# Designing a minibinder for mycoredoxin

The starting design is a 70-residue minibinder with no reliably predicted position on its target, mycoredoxin from Actinomycetota. All structures and outcomes here come from computation, and none reflects a measured affinity.

Target sequence: MRLAGDMSAFTMYTTPWCGFCFRLKGQLKREKIDFDEVNIEAQPDAAELVAKINNGNQTVPTLVFSDGSSMTNPSVREVTAKLATL

Starting binder: GIINIEFEDLEFDTAEAAIRFLKDYLKKILPDVSKYTIIYDPDDPDFVYIQAKKGDTYYNLGAYVKRLNQ

Here is the predicted structure of the unmutated complex.
């Protein structure tokens, strides 16, 4: 059995009713791209991180990549282009 | 609460077809629905999404559109 390593290249910060989050997740699922998801309404430290990234605003979706960079409300194409550089 | 319904095994020829399907489905499960939001990119539909609210419950319905020239 196996296998090495978590394959998550980024974490997506969301809220349950975020329409853009739901659509982006569906597009990423279609691409077979794996990721971790954190609901910022359930985790205050995650909400603080998202606010720090977005100049005080808890804007979702916000993605934080394994290299420490982030994207706020990206298109699926922007995400896949970023993943190609990692 | 949140109810997410994604029609993973379907792939519509156009955004208009996907929207029609999602609207019809929404009316079957929420016959009295009067307000909903449709989100997609007309220039690159890929995934069409409808959100509706009934009471404290949000319904998110999503459908895929065929990608041309992949």
């Amino acid at each position: 059995m196996r296998l090495a390593g978590d394959m998550s290249a980024f974490t997506m910060y969301t809220t349950p009713w975020c329409g853009f989050c739901f659509r982006l997740k569906g597009q990423l699922k279609r691409e077979k791209i794996d990721f971790d998801e954190v609901n910022i309404e359930a985790q205050p430290d995650a909400a603080e991180l998202v606010a720090k990234i977005n100049n005080g605003n808890q804007t979702v979706p916000t993605l934080v990549f394994s290299d420490g960079s982030s994207m706020t409300n990206p298109s699926v194409r922007e995400v896949t282009a970023k993943l190609a550089t990692l | 609460g949140i109810i997410n319904i994604e029609f993973e095994d379907l792939e519509f020829d156009t955004a208009e077809a996907a929207i029609r399907f999602l609207k019809d489905y929404l009316k079957k499960i929420l016959p009295d629905v009067s307000k909903y939001t449709i989100i997609y990119d007309p220039d690159d539909p890929d995934f069409v999404y409808i959100q509706a609210k009934k009471g404290d419950t949000y319904y998110n319905l999503g459908a895929y559109v065929k990608r041309l020239n992949q």

Each round makes several mutations in the binder and compares the result with the best design so far, initially the starting design. Mutations carry forward only when the prediction improves.

1. What do E11->D, D44->S, F47->A and K66->R do to the starting design? Prediction: the variant is expected to bind worse. The binder loses an aromatic ring from its third strand and a negative charge from a loop, while the other two loop mutations preserve charge. Neither design has a dependable placement, so contacts cannot explain the difference.

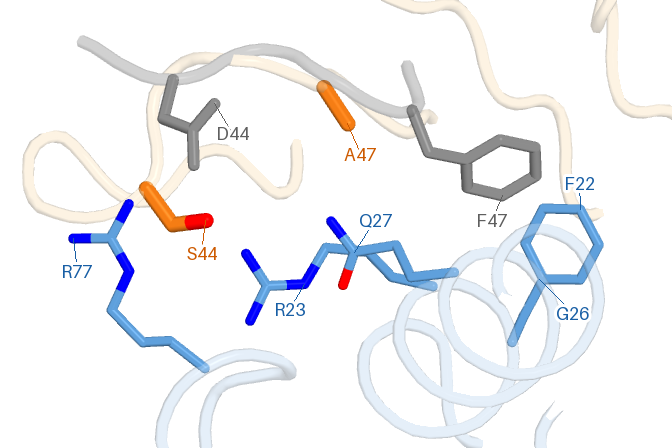
F47->A and D44->S are shown with target F22, R23, G26, Q27 and R77, with old side chains gray, new ones orange and target residues blue. Here and below, any dashes link polar atoms that lie close in one sampled model; the text counts only contacts that most of the models share.

2. How does the binder fare with Q51->R and Y64->I? Prediction: modelled binding is worse. A long, positive side chain replaces a neutral amide on the third strand, and a loop trades its tyrosine for a branched hydrocarbon. With the binder's position still uncertain, the cause remains open. The starting design stays.

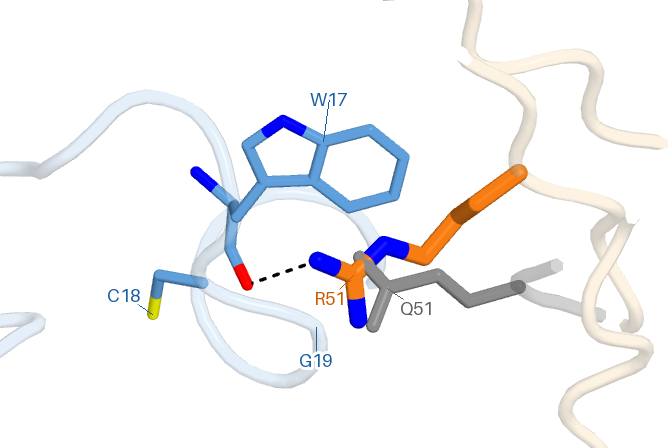
Q51->R is shown beside target W17, C18 and G19.

3. What follows from E6->K, E8->D and E11->K? Prediction: this version is expected to bind worse. Two acids, on the first strand and the following loop, become positive, and the acid between them shortens. Added positive charge may suit this target poorly, but there are no trustworthy contacts to check that against.

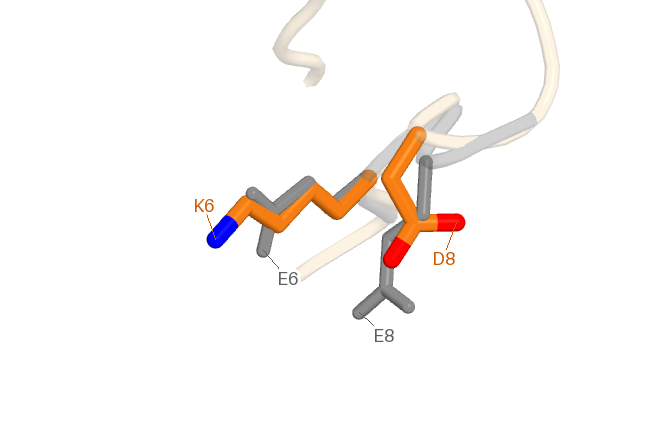
E6->K and E8->D are shown with the old binder laid onto the new pose, with no target residue near enough to draw.

4. What is the effect of I2->A and V48->P? Prediction: the design is expected to bind better, and it becomes the best design so far. The binder now takes a definite position against a target loop and the adjoining helix. On its first strand, the small A2 rests against target P16 and W17. Binder P48, on the third strand, makes no lasting target contact, so any contribution probably comes through backbone shape. Neither mutation can be credited alone, and both carry forward.

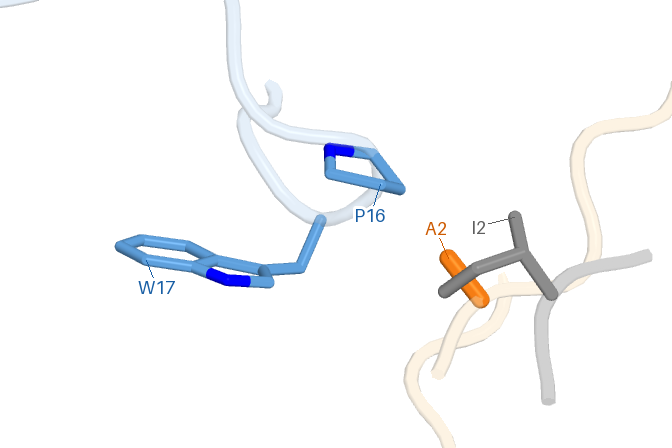
I2->A is shown next to target P16 and W17.

5. How do A2->F and Y64->F compare with that design? Prediction: computed binding gets worse. Binder F2 meets the same target residues as alanine, P16 and W17. In the binder's loop, F64 still lies against target G26 and R30, but without a hydroxyl it cannot hydrogen-bond to the G26 backbone. Binder F47 also loses touch with G26. The missing bond is a plausible cause, though bulk at position 2 may matter too.

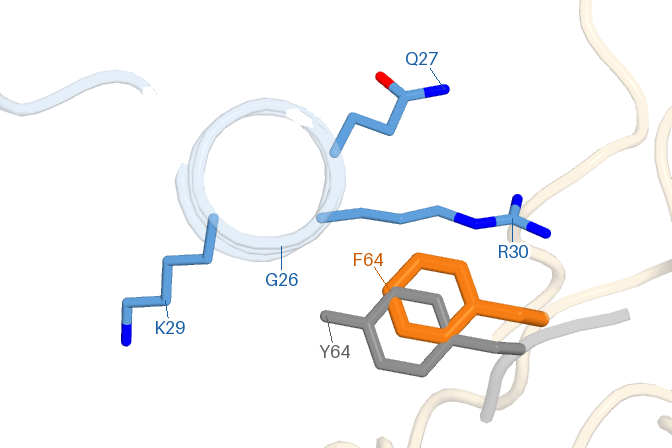
Y64->F is shown with target G26, Q27, K29 and R30.

6. What happens with N4->W, D46->E and K66->Q? Prediction: the variant is expected to bind far worse, and its placement becomes uncertain. Beforehand, first-strand N4 hydrogen-bonds to the backbone of target P16 and touches target F22. In the binder's loops, D46 hydrogen-bonds to target Q27 and forms a salt bridge with target R30, which K66 only grazes. A bulky ring and a longer acid may fit poorly where short polar groups sit.

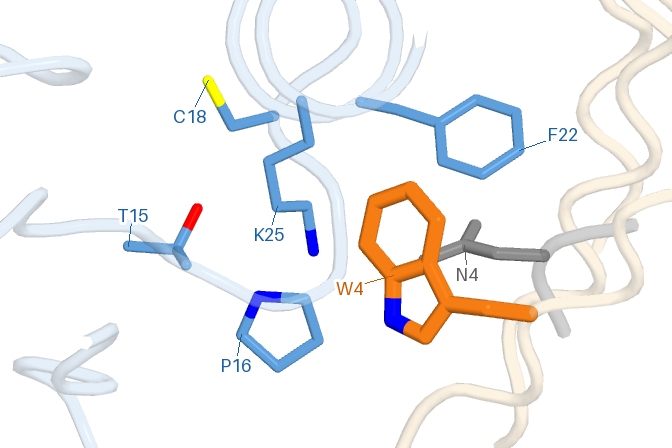
N4->W is shown among target T15, P16, C18, F22 and K25.

7. Where do E6->K, E11->Q, D41->E and Y64->I lead? Prediction: modelled binding is far worse, with no settled position. In the best design so far, binder E6, E11 and D41 pair with target K29, R30 and R23, respectively. The mutations reverse the first charge, neutralize the second and extend the third, while removing the hydroxyl that bonds to target G26. Disturbing these polar links together probably accounts for the drop.

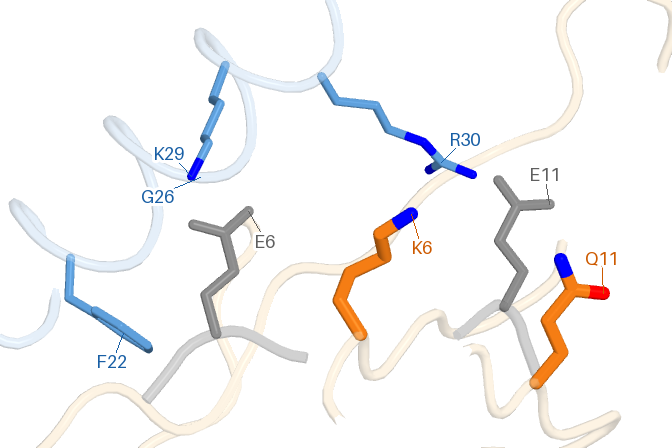
E6->K and E11->Q are shown near target F22, G26, K29 and R30, with the variant laid onto the earlier design's pose.

8. What comes of A2->V, D44->G and R67->K? Prediction: far worse binding is expected, and the binder cannot be placed reliably. Valine adds a branch where binder A2 meets target P16 and W17. Glycine removes the loop side chain that hydrogen-bonds to target Q27, while lysine keeps the charge that pairs with target E31. This round alone cannot separate their effects.

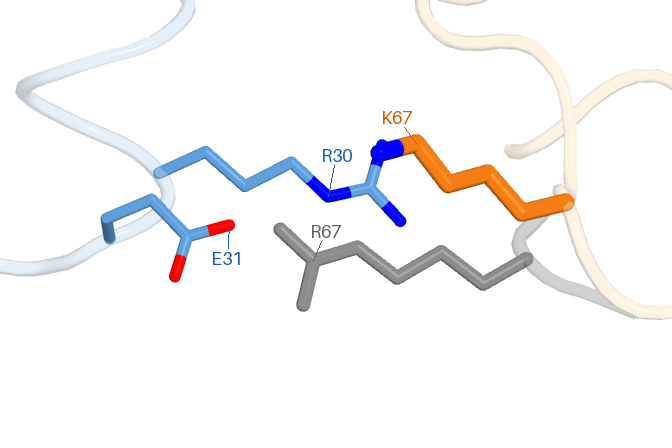
R67->K is shown beside target R30 and E31.

9. How does the design respond to E8->Y, D44->E and Y64->E? Prediction: it is expected to bind far worse, and no clear arrangement emerges. These loop mutations remove the acid paired with target K29, lengthen the one bonded to target Q27, and take away the ring lying against target G26 and R30. Adding an acid near a basic patch apparently does not compensate for those changes.

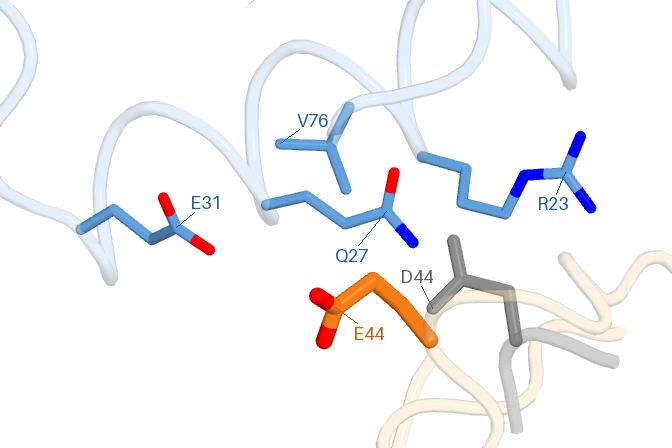
D44->E is shown with target R23, Q27, E31 and V76.

10. What about E6->N, F47->L, Y64->V and R67->M? Prediction: computed binding is far worse, and the new contacts are uncertain. Before mutation, binder F47 covers target F22, R23 and G26, and binder Y64 continues along the helix to target R30. Both rings give way to smaller, branched side chains. The charges that pair with target K29 and E31 also disappear, so packing and electrostatic attraction may suffer together.

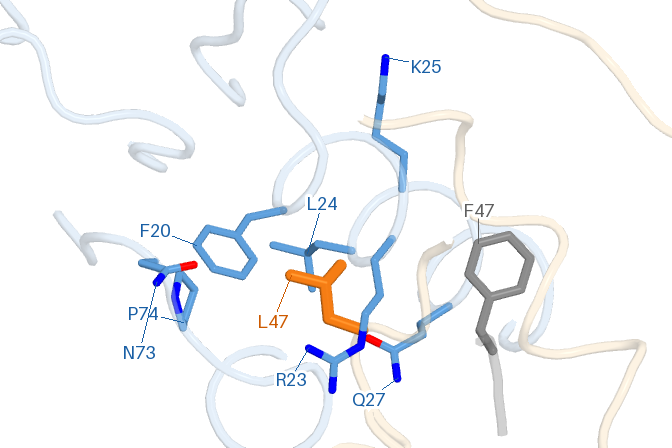
F47->L is shown near target F20, R23, L24, K25 and Q27, with the variant laid onto the earlier design's pose.

11. What results from D41->Y, D43->P and L61->E? Prediction: the binder is expected to bind far worse and loses its defined position. Binder D41 gives up the charge that pairs with target R23. Binder D43 and L61 only brush target R77 and F22, respectively, but proline restricts a loop and glutamate puts charge at a hydrophobic position on the fourth strand. Either could unsettle the binder's own fold.

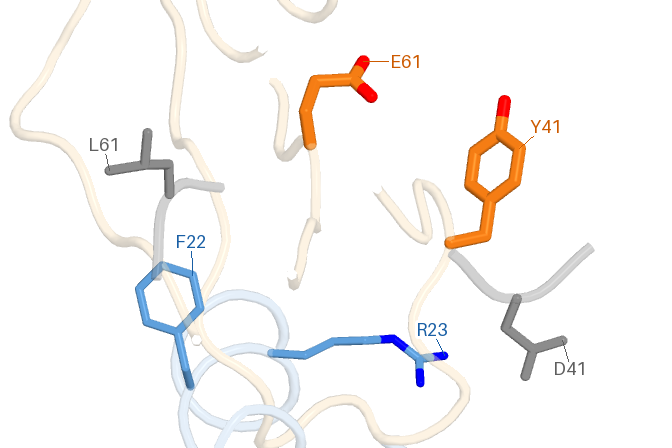
D41->Y and L61->E are shown with target F22 and R23, with the variant laid onto the earlier design's pose.

12. How do D44->G, Y49->V and R67->K play out? Prediction: this design is expected to bind far better, and all three mutations carry forward. On the third strand, V49 gives up tyrosine's hydrogen bonds to the backbone of target G19 and F20 but stays against target F22 and R23. Binder I39 now reaches target G19, F20 and R23, perhaps because the smaller valine leaves room. Binder G44 bonds to target Q27 through its backbone, although binder Y64 loses its packing against target G26. Binder K67 keeps the salt bridge to target E31 without arginine's close approach to the positive charge of target R30. Round 8 shares two of these mutations, which suggests that the contrast lies in gaining V49, keeping A2, or both.

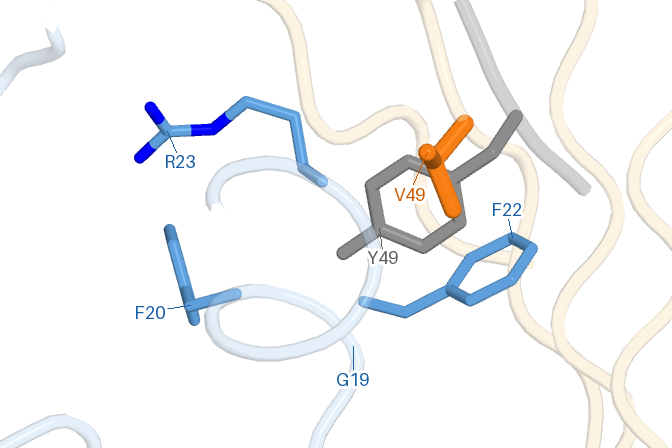
Y49->V is shown against target G19, F20, F22 and R23.

13. What do I39->Q and F47->S do to this design? Prediction: modelled binding becomes far worse, leaving no dependable placement. From the binder's second and third strands, I39 covers target G19, F20 and R23, and F47 covers target F22, R23 and G26. Both replacements are polar, and serine is much smaller than phenylalanine. This stretch of helix seems to favor a hydrophobic partner.

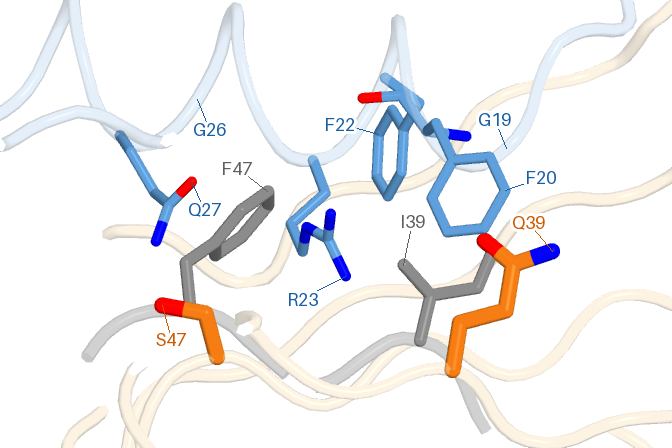
F47->S and I39->Q are shown with target G19, F20, F22, R23, G26 and Q27.

14. What is the outcome of Y58->W and G62->M? Prediction: the pair is expected to make binding worse. Both sit on the fourth strand, where W58 meets target W17 as tyrosine does. Binder M62 presses against target F22 and R23, whereas glycine hardly reaches F22. Meanwhile, binder F47 leaves target F22 and gains Q27 and R30, binder I39 loses target R23, and binder D43 loses a backbone bond to target R77. Methionine may be crowding its neighbors out of place.

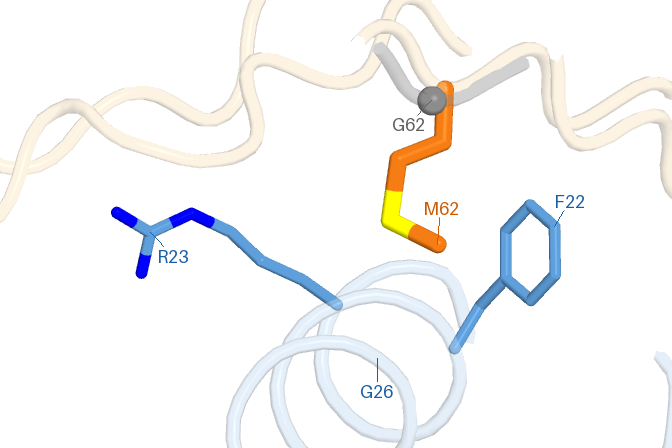
G62->M is shown beside target F22, R23 and G26.

15. How does the binder do with Y64->M and K66->R? Prediction: worse binding is expected. Binder M64 retains contact with target R30 but loses the hydrogen bond to the backbone of target G26, echoing round 5. Position 66 only skims R30 with either side chain. Binder E11 also loses its salt bridge to R30, while binder D46 gains a backbone bond to it. The tyrosine hydroxyl again looks useful, though it is never tested alone.

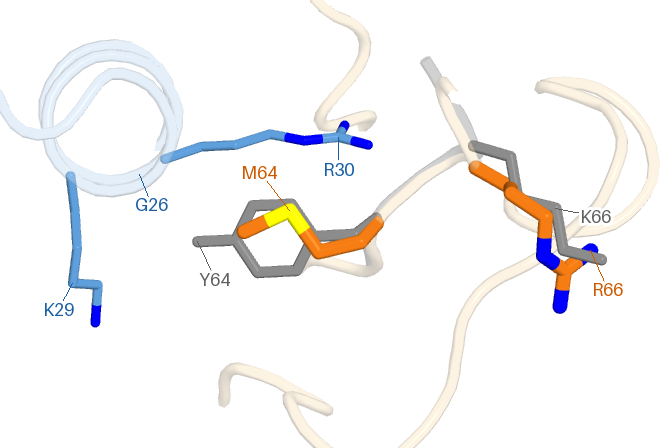
Y64->M and K66->R are shown with target G26, K29 and R30.

16. What changes with I39->L and V65->F? Prediction: the variant is expected to bind far worse. Binder L39 still touches target G19 and F20 but misses R23. In the binder's loop, F65 loses valine's backbone hydrogen bond to target R30, and K67 stops resting against that arginine, although binder D46 gains contact with it. The mutations preserve hydrophobic character, so altered shape, particularly around target R30, is a likelier explanation.

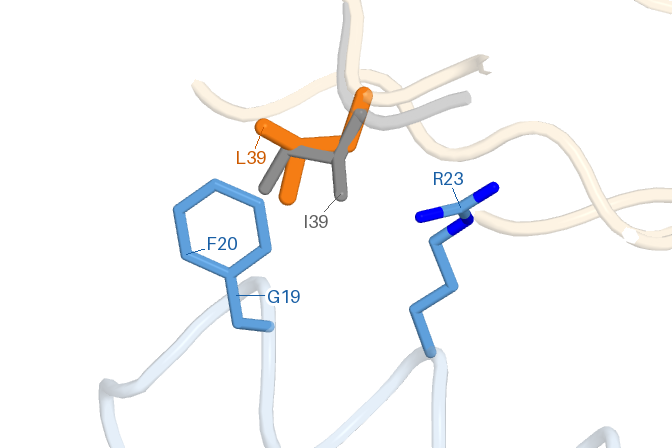
I39->L is shown next to target G19, F20 and R23.

17. Where do E6->I, E11->Y, G44->D and F47->M take the design? Prediction: it is expected to bind better, and all four mutations are kept. Binder I6 trades a salt bridge with target K29 for hydrophobic contact with target F22, while Y11 lies against target R30 in place of another salt bridge. Flexible M47 keeps the ring's partners, adds target Q27 and makes a backbone hydrogen bond with target R23. The restored D44 and nearby binder D46 both bond to R23 and Q27, and D46 also leans on R30. Together, these gains appear to outweigh the lost salt bridges, the lost contact of binder I39 with R23, and the lost bond from binder D43 to target R77.

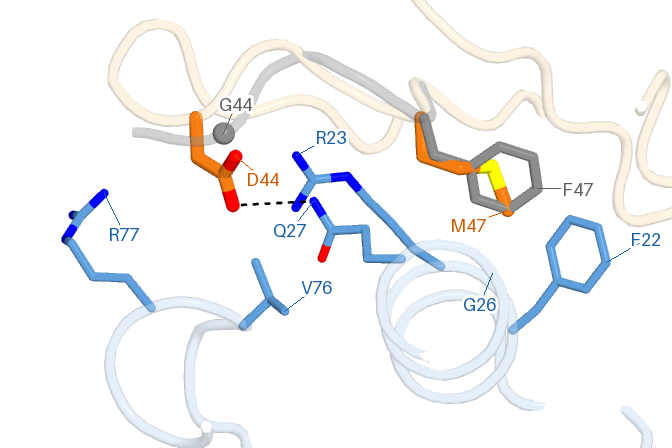
F47->M and G44->D are shown with target F22, R23, G26, Q27, V76 and R77.

18. What follows from D44->T, N60->M and G62->W? Prediction: computed binding is far worse, and the binder's position is no longer clear. Threonine alters the loop residue bonded to target R23 and Q27. On the fourth strand, methionine lacks the amide with which N60 bonds to the backbone of target W17, and tryptophan adds bulk beside target F22. Crowding at position 62 would agree with round 14, but any of the three could contribute.

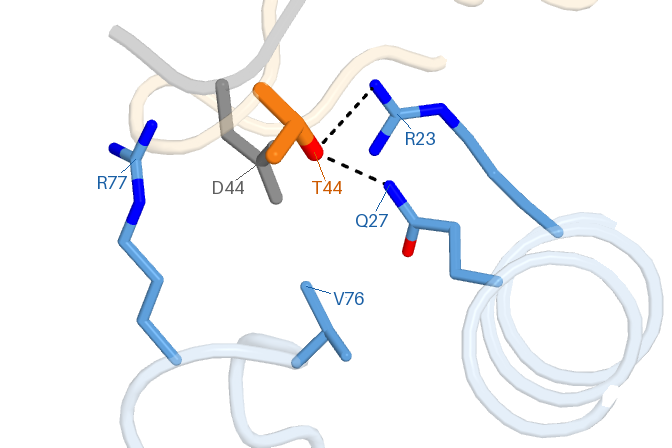
D44->T is shown with target R23, Q27, V76 and R77.

The best design overall comes from round 17. It has a confidently modelled interface and is predicted to bind far better than the start. It carries I2->A, E6->I, E11->Y, F47->M, V48->P, Y49->V and R67->K, with position 44 back at its original aspartate.

Final binder: GAINIIFEDLYFDTAEAAIRFLKDYLKKILPDVSKYTIIYDPDDPDMPVIQAKKGDTYYNLGAYVKKLNQ

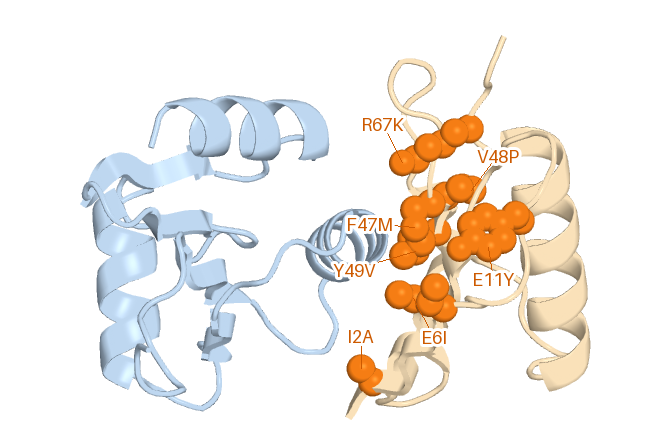
The whole final complex is shown with the target pale blue, the binder pale orange and side chains that differ from the start as orange spheres.

Against this target, the predictions favor a hydrophobic center of moderately sized side chains. Binder I6, I39, M47 and V49 together cover the target helix around G19, F20, F22 and R23. At the neighboring target loop, a small A2 and an aromatic Y58 on the binder meet W17, while the amides of binder N4, Q51 and N60 hydrogen-bond to the backbone of target P16 or W17.

Farther along the helix, the predictions favor well-placed polar groups. Binder D44 and D46 engage target R23 and Q27, and binder E8, D46 and K67 pair with target K29, R30 and E31, respectively. Target R30 also meets the binder's Y11 and Y64 rings and its V65 backbone, and the Y64 hydroxyl reaches the backbone of target G26.

The predictions disfavor variants with polar replacements at binder positions 39 and 47, bulk at 2, 4, 62 or 65, lysines at 6 and 11, or any tested substitute for Y64. Because every round combines mutations, these preferences are inferred from groups of changes and depend on the surrounding residues.